Reading the interface of a minibinder for L-threonylcarbamoyladenylate synthase

The target is L-threonylcarbamoyladenylate synthase from Alphaproteobacteria, or possibly one domain of it. The site spans several helices and neighboring loops, with a mix of hydrophobic, polar and charged side chains.

Target sequence: MYWQPHHLQPWLAALQAGQLAAAPAEGVYGYVAPVSNAEALQRILDTKQRATTKGFIVLVQSPLQLDQFCPALPHSCVDAIRTYWQLGEPATTLILPALPSLSPMLTGGLGTIAIRQPQAHYMQEYLEAAGTPLVSTSLNVTGEPPALEASAIPAGVAALTLAKALSGEPSRILNPVTNEWLR

The binder has 73 residues, with a leading loop and two helices.

Starting sequence: MIKKPQFPPFTPEEKKEFKKFYKDFKKEEKKRFKKIIKKQPPGSRKLYYKRLKEKLAGMAYFLFRYKVEERRQ

The two are predicted to dock like this:
Amino acid sequence: MYWQPHHLQPWLAALQAGQLAAAPAEGVYGYVAPVSNAEALQRILDTKQRATTKGFIVLVQSPLQLDQFCPALPHSCVDAIRTYWQLGEPATTLILPALPSLSPMLTGGLGTIAIRQPQAHYMQEYLEAAGTPLVSTSLNVTGEPPALEASAIPAGVAALTLAKALSGEPSRILNPVTNEWLR
Amino acid sequence: MIKKPQFPPFTPEEKKEFKKFYKDFKKEEKKRFKKIIKKQPPGSRKLYYKRLKEKLAGMAYFLFRYKVEERRQ
Repeated sequence: MYWQPHHLQPWLAALQAGQLAAAPAEGVYGYVAPVSNAEALQRILDTKQRATTKGFIVLVQSPLQLDQFCPALPHSCVDAIRTYWQLGEPATTLILPALPSLSPMLTGGLGTIAIRQPQAHYMQEYLEAAGTPLVSTSLNVTGEPPALEASAIPAGVAALTLAKALSGEPSRILNPVTNEWLR
Repeated sequence: MIKKPQFPPFTPEEKKEFKKFYKDFKKEEKKRFKKIIKKQPPGSRKLYYKRLKEKLAGMAYFLFRYKVEERRQ
């Protein structure tokens, strides 16, 4: 198990309280919050000095959780999920059609949602512990370097940390409806 | 509040079909699965194998449910 209870429990408490929490997200550290906690999402936006959730990615433990976010998916989206959400593939976020009922806090008001099932075991474990999909976004204010190690996490933020610095490689982003790689 | 679509449960015929689908899906993933396990330290391979198997089961179920729901339309 990657996460010991004495590290995990304070982080879970912060998630439940809607306070700032951080976790490693495959290439960089990110703020995380339960998808249903609008106050936590707004606190992240305020901290990052952003008016929009454009940079928010939903982390799911399993593709079985997609029915909370997506209508019936086109074949191109299902093919992309099968192809890219596998061990051995680079981390890939997919821009998927969103249910019309979803909060603009998750969609940025765009009718789509950015989602990834991370393949790293340490992410799978903290998603399982959280018991809910998490919003994730990088810690840095726009234009600043990403946070790659524990020392870069702001004071007062409950964090899960890894001993080694992260790679600095953010997930790739694909829109399988348009077949456009956004990064 | 997030609401999800309701999916009818699988029929007995669909459960039987899923068992074959899952076996075929695992066969297709065999090389990647073995390659990834081989990279793990020998002492942790059993736990890592168990977790990889669980991930494959979730993906197989997702793909099969998509197939069934498409058919029901």

Every structure and outcome here is computed, and none has been checked by experiment. Each mutant carries substitutions in the binder and is compared with the baseline, the best design so far. Its substitutions carry forward only if it becomes the new baseline.

Q: What does Ile36Leu do in the binder's first helix?

A: The modelled interface improves, and this mutant becomes the baseline. Both side chains rest against target Leu87. Leucine branches farther from the backbone and may fit more comfortably, but the contacts do not explain the gain.

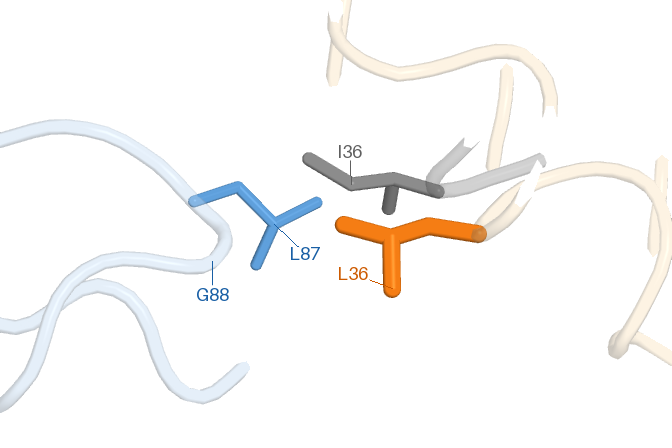
Ile36Leu beside target Leu87 and Gly88, with the old side chain gray, the new one orange and target residues blue. These views use one predicted model apiece and draw its polar contacts as dashes; only those that persist from model to model count as bonds in the text.

Q: What about Leu36Ile together with Tyr61Phe, Phe62Thr and Arg65Glu in the second helix?

A: Predicted binding is far weaker, with no reliable placement of the binder. In the baseline, binder Phe62 nestles among target Pro63, Leu66, Leu73 and Ile81, while binder Arg65 forms a salt bridge with target Asp67. Threonine probably underfills that hydrophobic patch, and glutamate may repel the aspartate, but the four substitutions cannot be judged separately.

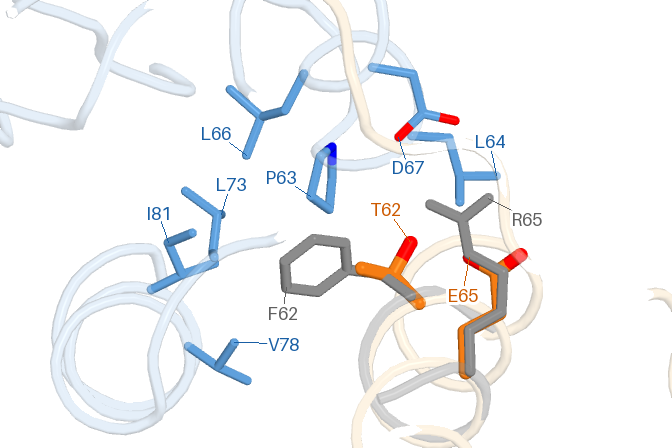
Phe62Thr and Arg65Glu laid onto the earlier pose, near target Pro63, Leu66, Asp67, Leu73 and Ile81.

Q: How does Glu29Gln fare in the first helix?

A: Computed binding is about the same, so the baseline stays. Acid and amide alike only graze target Gln86, suggesting that the charge matters little here.

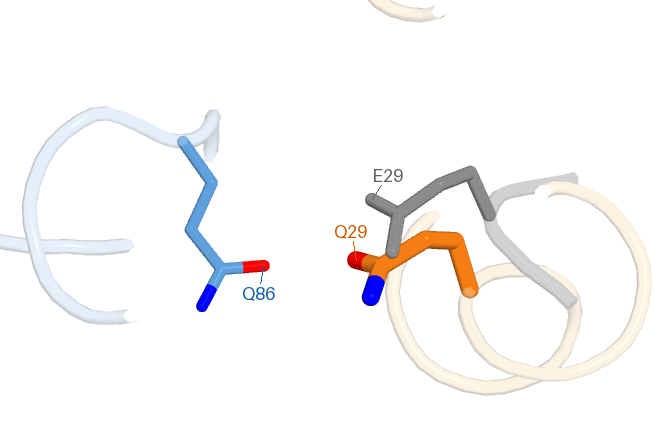
Glu29Gln beside target Gln86.

Q: What happens with Leu63Arg in the second helix?

A: It is predicted to be very harmful. Binder Leu63 lies against target Arg82, whereas the mutant has no dependable bound arrangement. Bringing two positive charges together could be part of the problem.

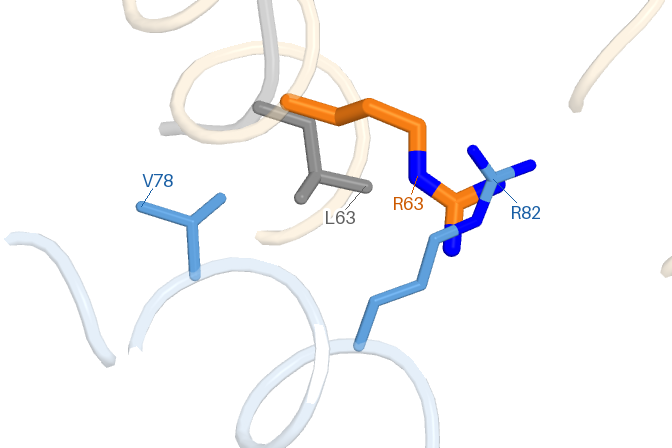
Leu63Arg laid onto the earlier pose, beside target Val78 and Arg82.

Q: And Leu63Gln at the same position?

A: This is also computed to be strongly unfavorable, again leaving the binder's placement uncertain. Glutamine is neutral, so repulsion cannot account for both results. More likely, this position needs a nonpolar surface against the hydrocarbon stem of target Arg82.

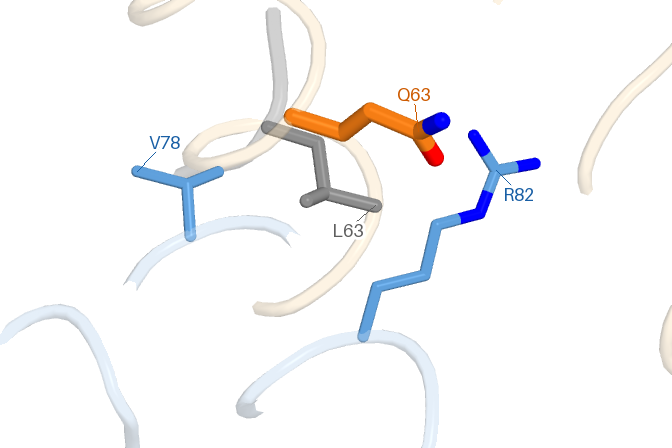
Leu63Gln laid onto the earlier pose, beside target Val78 and Arg82.

Q: What comes of combining Met1Thr, Phe33Ile and Leu47Tyr?

A: Computed binding goes up, and all three enter the baseline. On the binder's second helix, Leu47 only brushes target Met1 and Glu125, but tyrosine, with its hydroxyl, hydrogen bonds to that glutamate. Binder Ile33 comes just within reach of target Leu87, and binder position 1 stays unengaged. The new bond may contribute, although it is not tested alone and binder Arg51 loses its salt bridge to the same glutamate.

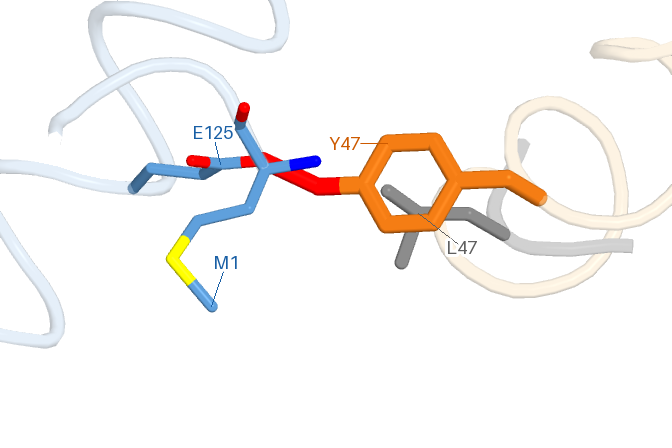
Leu47Tyr with target Met1 and Glu125.

Q: How do Lys4Arg, Phe7Asn, Glu29Ala and Phe62Glu work together?

A: The modelled interface deteriorates sharply, and no trustworthy pose emerges. The likeliest cause is replacing binder Phe62 with a carboxylate, which is costly to bury among the target's hydrophobic side chains. The other substitutions could contribute, including the one at binder Lys4, which contacts target Leu99 in the baseline.

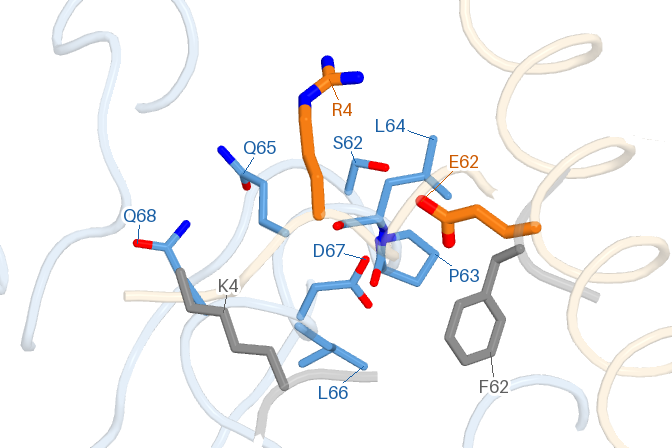
Phe62Glu and Lys4Arg laid onto the earlier pose, with target Ser62 through Gln68.

Q: What is the effect of Ile2His, Phe25Tyr, Glu29Asp and Arg65Gln?

A: Predicted binding hardly moves, and the baseline stands. Binder position 2 trades contacts with target Pro71 and Pro100 for a hydrogen bond to target Asp67, while binder position 65 gives up its salt bridge to that aspartate. Other contacts along the leading loop are reshuffled, and gains may offset losses.

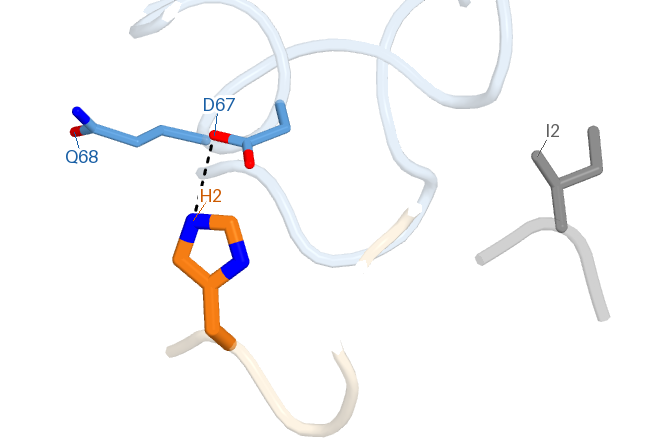
Ile2His near target Asp67 and Gln68, with the old binder laid onto the new pose.

Q: What about Lys27Glu, Glu29Gln, Ser44Arg and Lys55Arg?

A: Predicted binding is stronger, making this the new baseline. On the binder's second helix, Lys55 hydrogen bonds to target Gln119. Arginine, with its broad guanidinium group, bonds to both the side chain and backbone of that glutamine and also lies against target Leu87 and Gln124. Salt bridges also form from binder Glu28 to target Arg82 and from binder Arg32 to target Glu89. The other three substituted residues make little or no contact, so Lys55Arg is a plausible but unproven source of the gain.

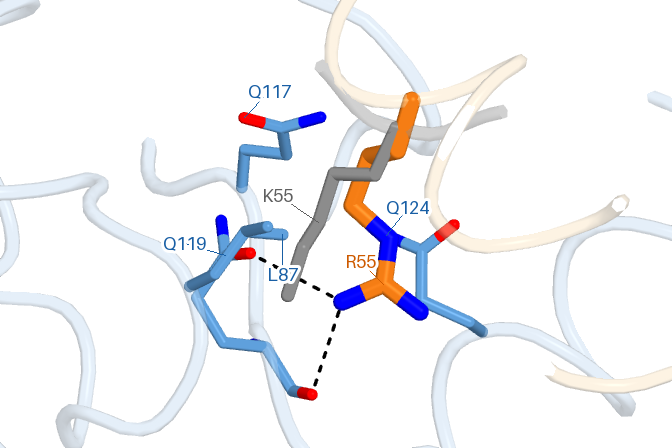
Lys55Arg among target Leu87, Gln117, Gln119 and Gln124.

Q: What does Arg55Thr do on its own?

A: Computed binding goes down, so arginine stays. Threonine only skims target Gln117 and Gln124, losing the hydrogen bonds to target Gln119 and the contact with target Leu87. It seems too short to span the gap.

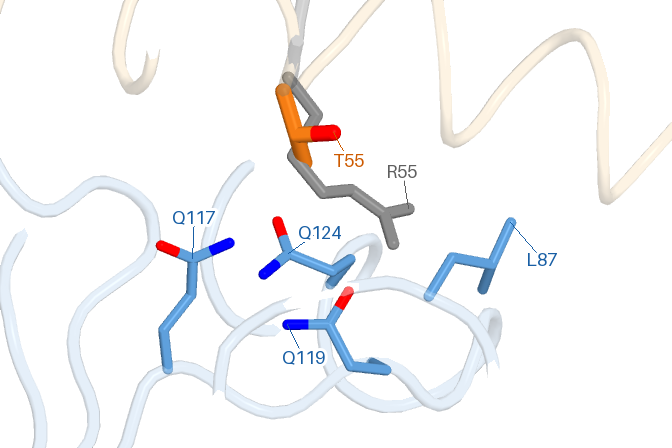
Arg55Thr among target Leu87, Gln117, Gln119 and Gln124.

Q: How does Arg55His fare alongside Ile2Asp and Phe25Tyr?

A: The set is predicted to be harmless, though it is not adopted. Binder His55 hydrogen bonds to target Gln119 and Gln124 and leans on target Gln117, while binder Asp2 keeps the contact with target Pro100. Histidine appears to reach the glutamine cluster in a way threonine cannot.

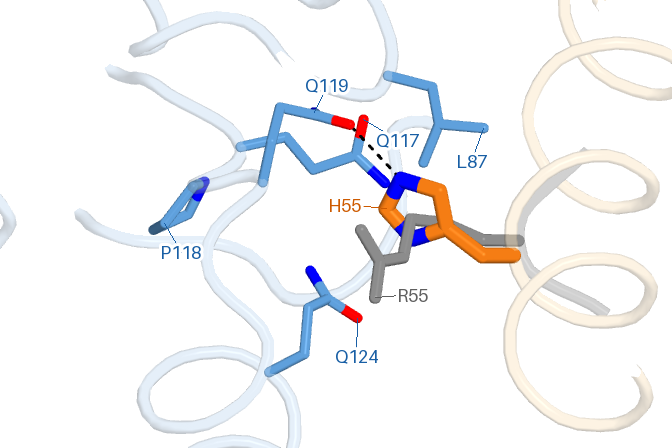
Arg55His with target Leu87, Gln117, Pro118, Gln119 and Gln124.

Q: What happens with Lys4Tyr, Pro5Ile and Leu36Ala?

A: Computed binding stays about level, leaving the baseline in place. Binder position 5 largely lets go of target Asp67, Pro71 and Ala72, and binder Ala36 no longer reaches target Leu87 or Gly88. That tolerance is surprising after the gain from Ile36Leu, and the contacts do not account for it.

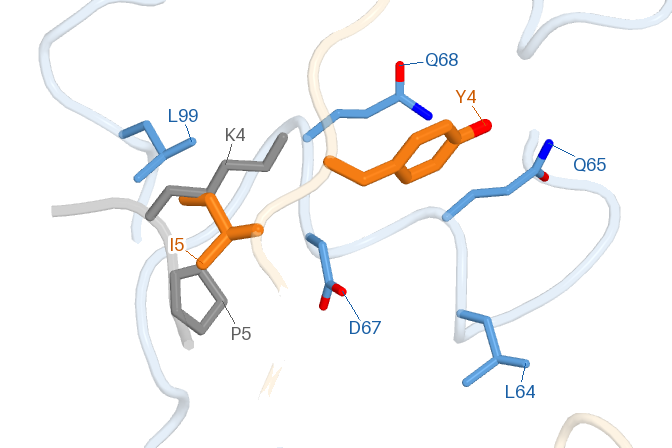
Pro5Ile and Lys4Tyr near target Asp67, Gln68 and Leu99, with the old binder laid onto the new pose.

Q: What does Gly58Asn do in the second helix?

A: It is computed to be neutral and is not kept. Asparagine turns glycine's glancing contacts with target Ser62 and Leu64 into closer packing. There seems to be room for a side chain, though this one finds no hydrogen bond across the interface.

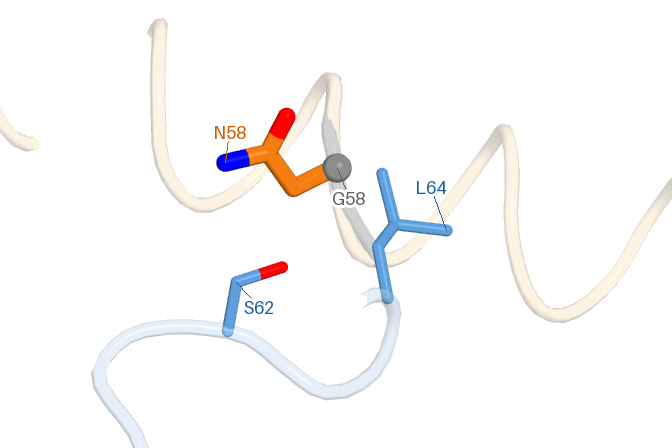
Gly58Asn beside target Ser62 and Leu64.

Q: How about Ile2Val, Tyr47Trp, Leu52Met and Glu70Tyr?

A: Predicted binding is essentially unchanged, and so the baseline holds. Binder Val2 and Met52 keep their predecessors' nonpolar partners. Binder Trp47 drops the hydrogen bond to target Glu125 and settles against target Met1, while binder Tyr70 gains hydrogen bonds to the target backbone from Leu73 to His75. These changes may cancel.

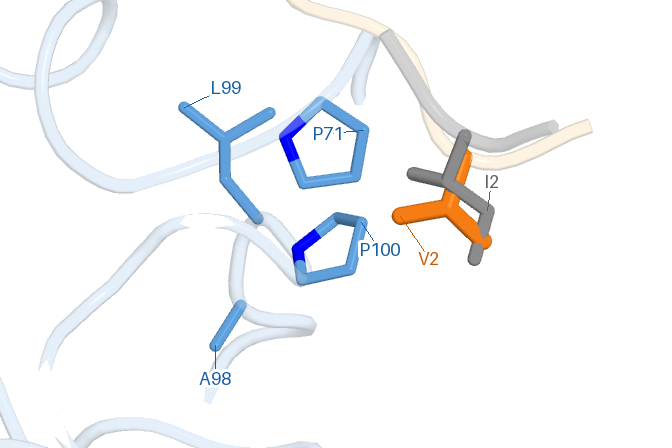
Ile2Val with target Pro71, Ala98, Leu99 and Pro100.

Q: What follows from Gln40Arg, Gly58Met, Phe62His and Tyr66Trp?

A: Computed binding goes down steeply, and the binder shifts position. Binder His62 retains only a faint touch on target Pro63, abandoning the rest of the hydrophobic patch. Binder Trp66 still meets target Leu73 but loses tyrosine's hydrogen bond to its backbone and the contact with target Val78. Either loss could matter, as could the added bulk at binder position 58.

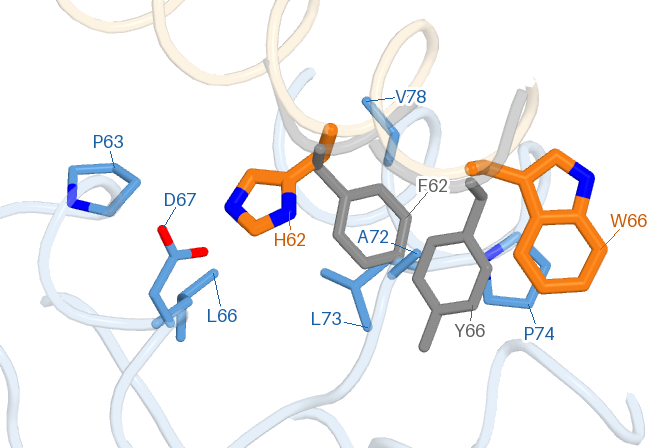
Phe62His and Tyr66Trp near target Pro63, Leu66, Leu73 and Val78, with the old binder laid onto the new pose.

Q: What do Phe25Tyr, Ile33Val and Met59Glu do together?

A: The combination is computed to be unfavorable. On the second helix, binder Met59 sits against target Pro63, Ile81 and Trp85. Glutamate keeps the proline contact and hydrogen bonds to target Gln117, but leaves the other two, and nearby binder residues lose their hold on target Leu87. Binder positions 25 and 33 are marginal before and after, so lost hydrophobic packing around Met59Glu is the likelier explanation.

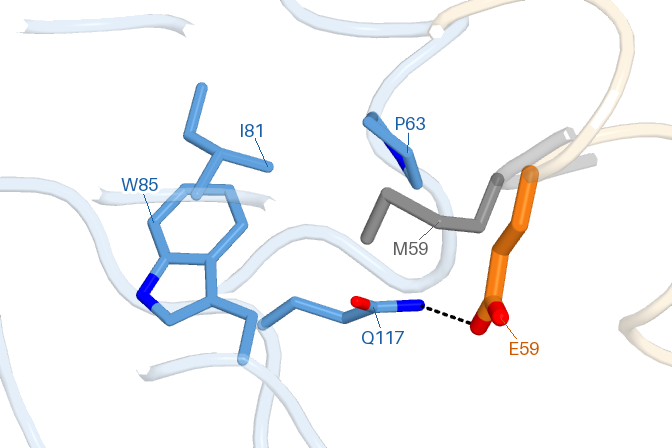
Met59Glu among target Pro63, Ile81, Trp85 and Gln117.

Q: What is the result of Pro5Leu, Phe7Tyr and Lys15Ile?

A: They are predicted to be harmless but do not carry forward. The binder's leading loop loses contacts with target Asp67, Pro71, Ala72 and Pro100, and binder position 15 remains off the interface. The loop apparently contributes little.

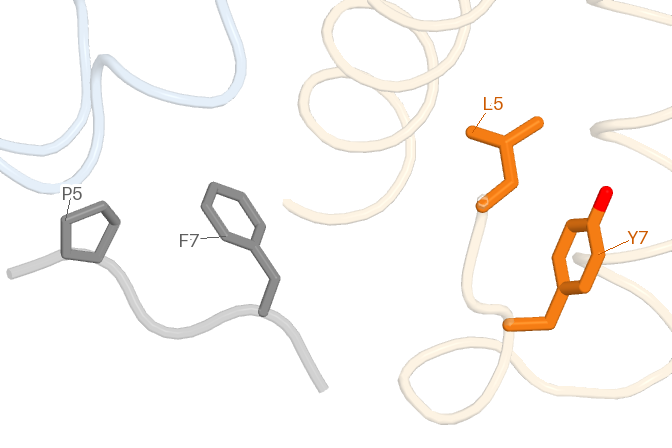
Pro5Leu and Phe7Tyr, with the old binder laid onto the new pose.

Q: What does Tyr47Lys do?

A: Predicted binding is about the same, and tyrosine stays. Lysine gives up the hydrogen bond to target Glu125 and only grazes target Met1, while binder Arg51 gains packing against the glutamate. That hydrogen bond therefore looks dispensable.

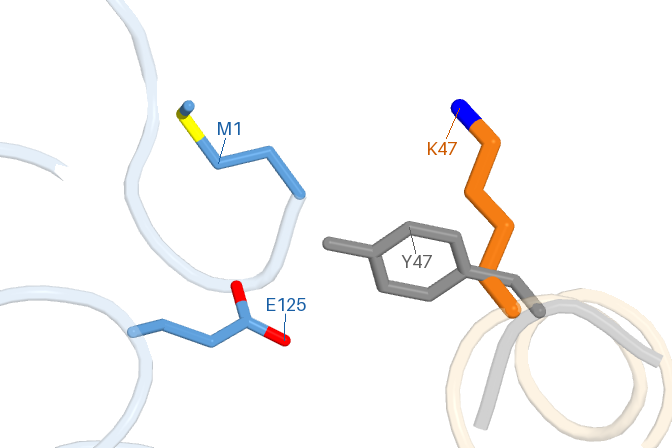
Tyr47Lys with target Met1 and Glu125.

The best design overall is the baseline that arrives with Lys55Arg, and its predicted binding is far stronger than the starting design's, with a confidently modelled interface. It carries Met1Thr, Lys27Glu, Glu29Gln, Phe33Ile, Ile36Leu, Ser44Arg, Leu47Tyr and Lys55Arg.

Final sequence: TIKKPQFPPFTPEEKKEFKKFYKDFKEEQKKRIKKLIKKQPPGRRKYYYKRLKERLAGMAYFLFRYKVEERRQ

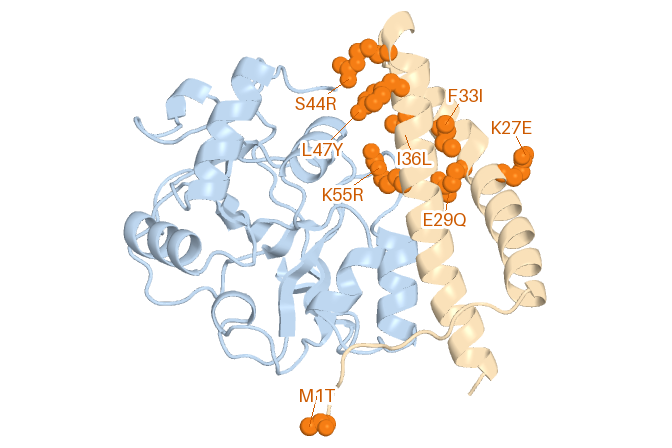
The final complex, with the target pale blue, the binder pale orange and side chains that differ from the start shown as orange spheres.

Against this target, the predictions favor a hydrophobic face on the binder's second helix. Binder Leu63 against target Arg82 has the most direct support. Binder Phe62 covers target Pro63, Leu66, Leu73 and Ile81, and every mutant replacing it fares far worse, though always with other substitutions present. Mixed mutants also support keeping binder Met59 against target Ile81 and Trp85, and binder Tyr66 bonded to the backbone of target Leu73.

Beside that face, the predictions favor a side chain at binder position 55 that can reach and hydrogen bond to target Gln119, such as arginine or histidine. Leucine is preferred to isoleucine at binder position 36, although alanine is tolerated in one combination. The leading loop and binder positions 29 and 47 allow considerable variety. The changes to avoid are a short side chain at binder position 55 and polar or charged replacements at binder positions 59, 62 and 63.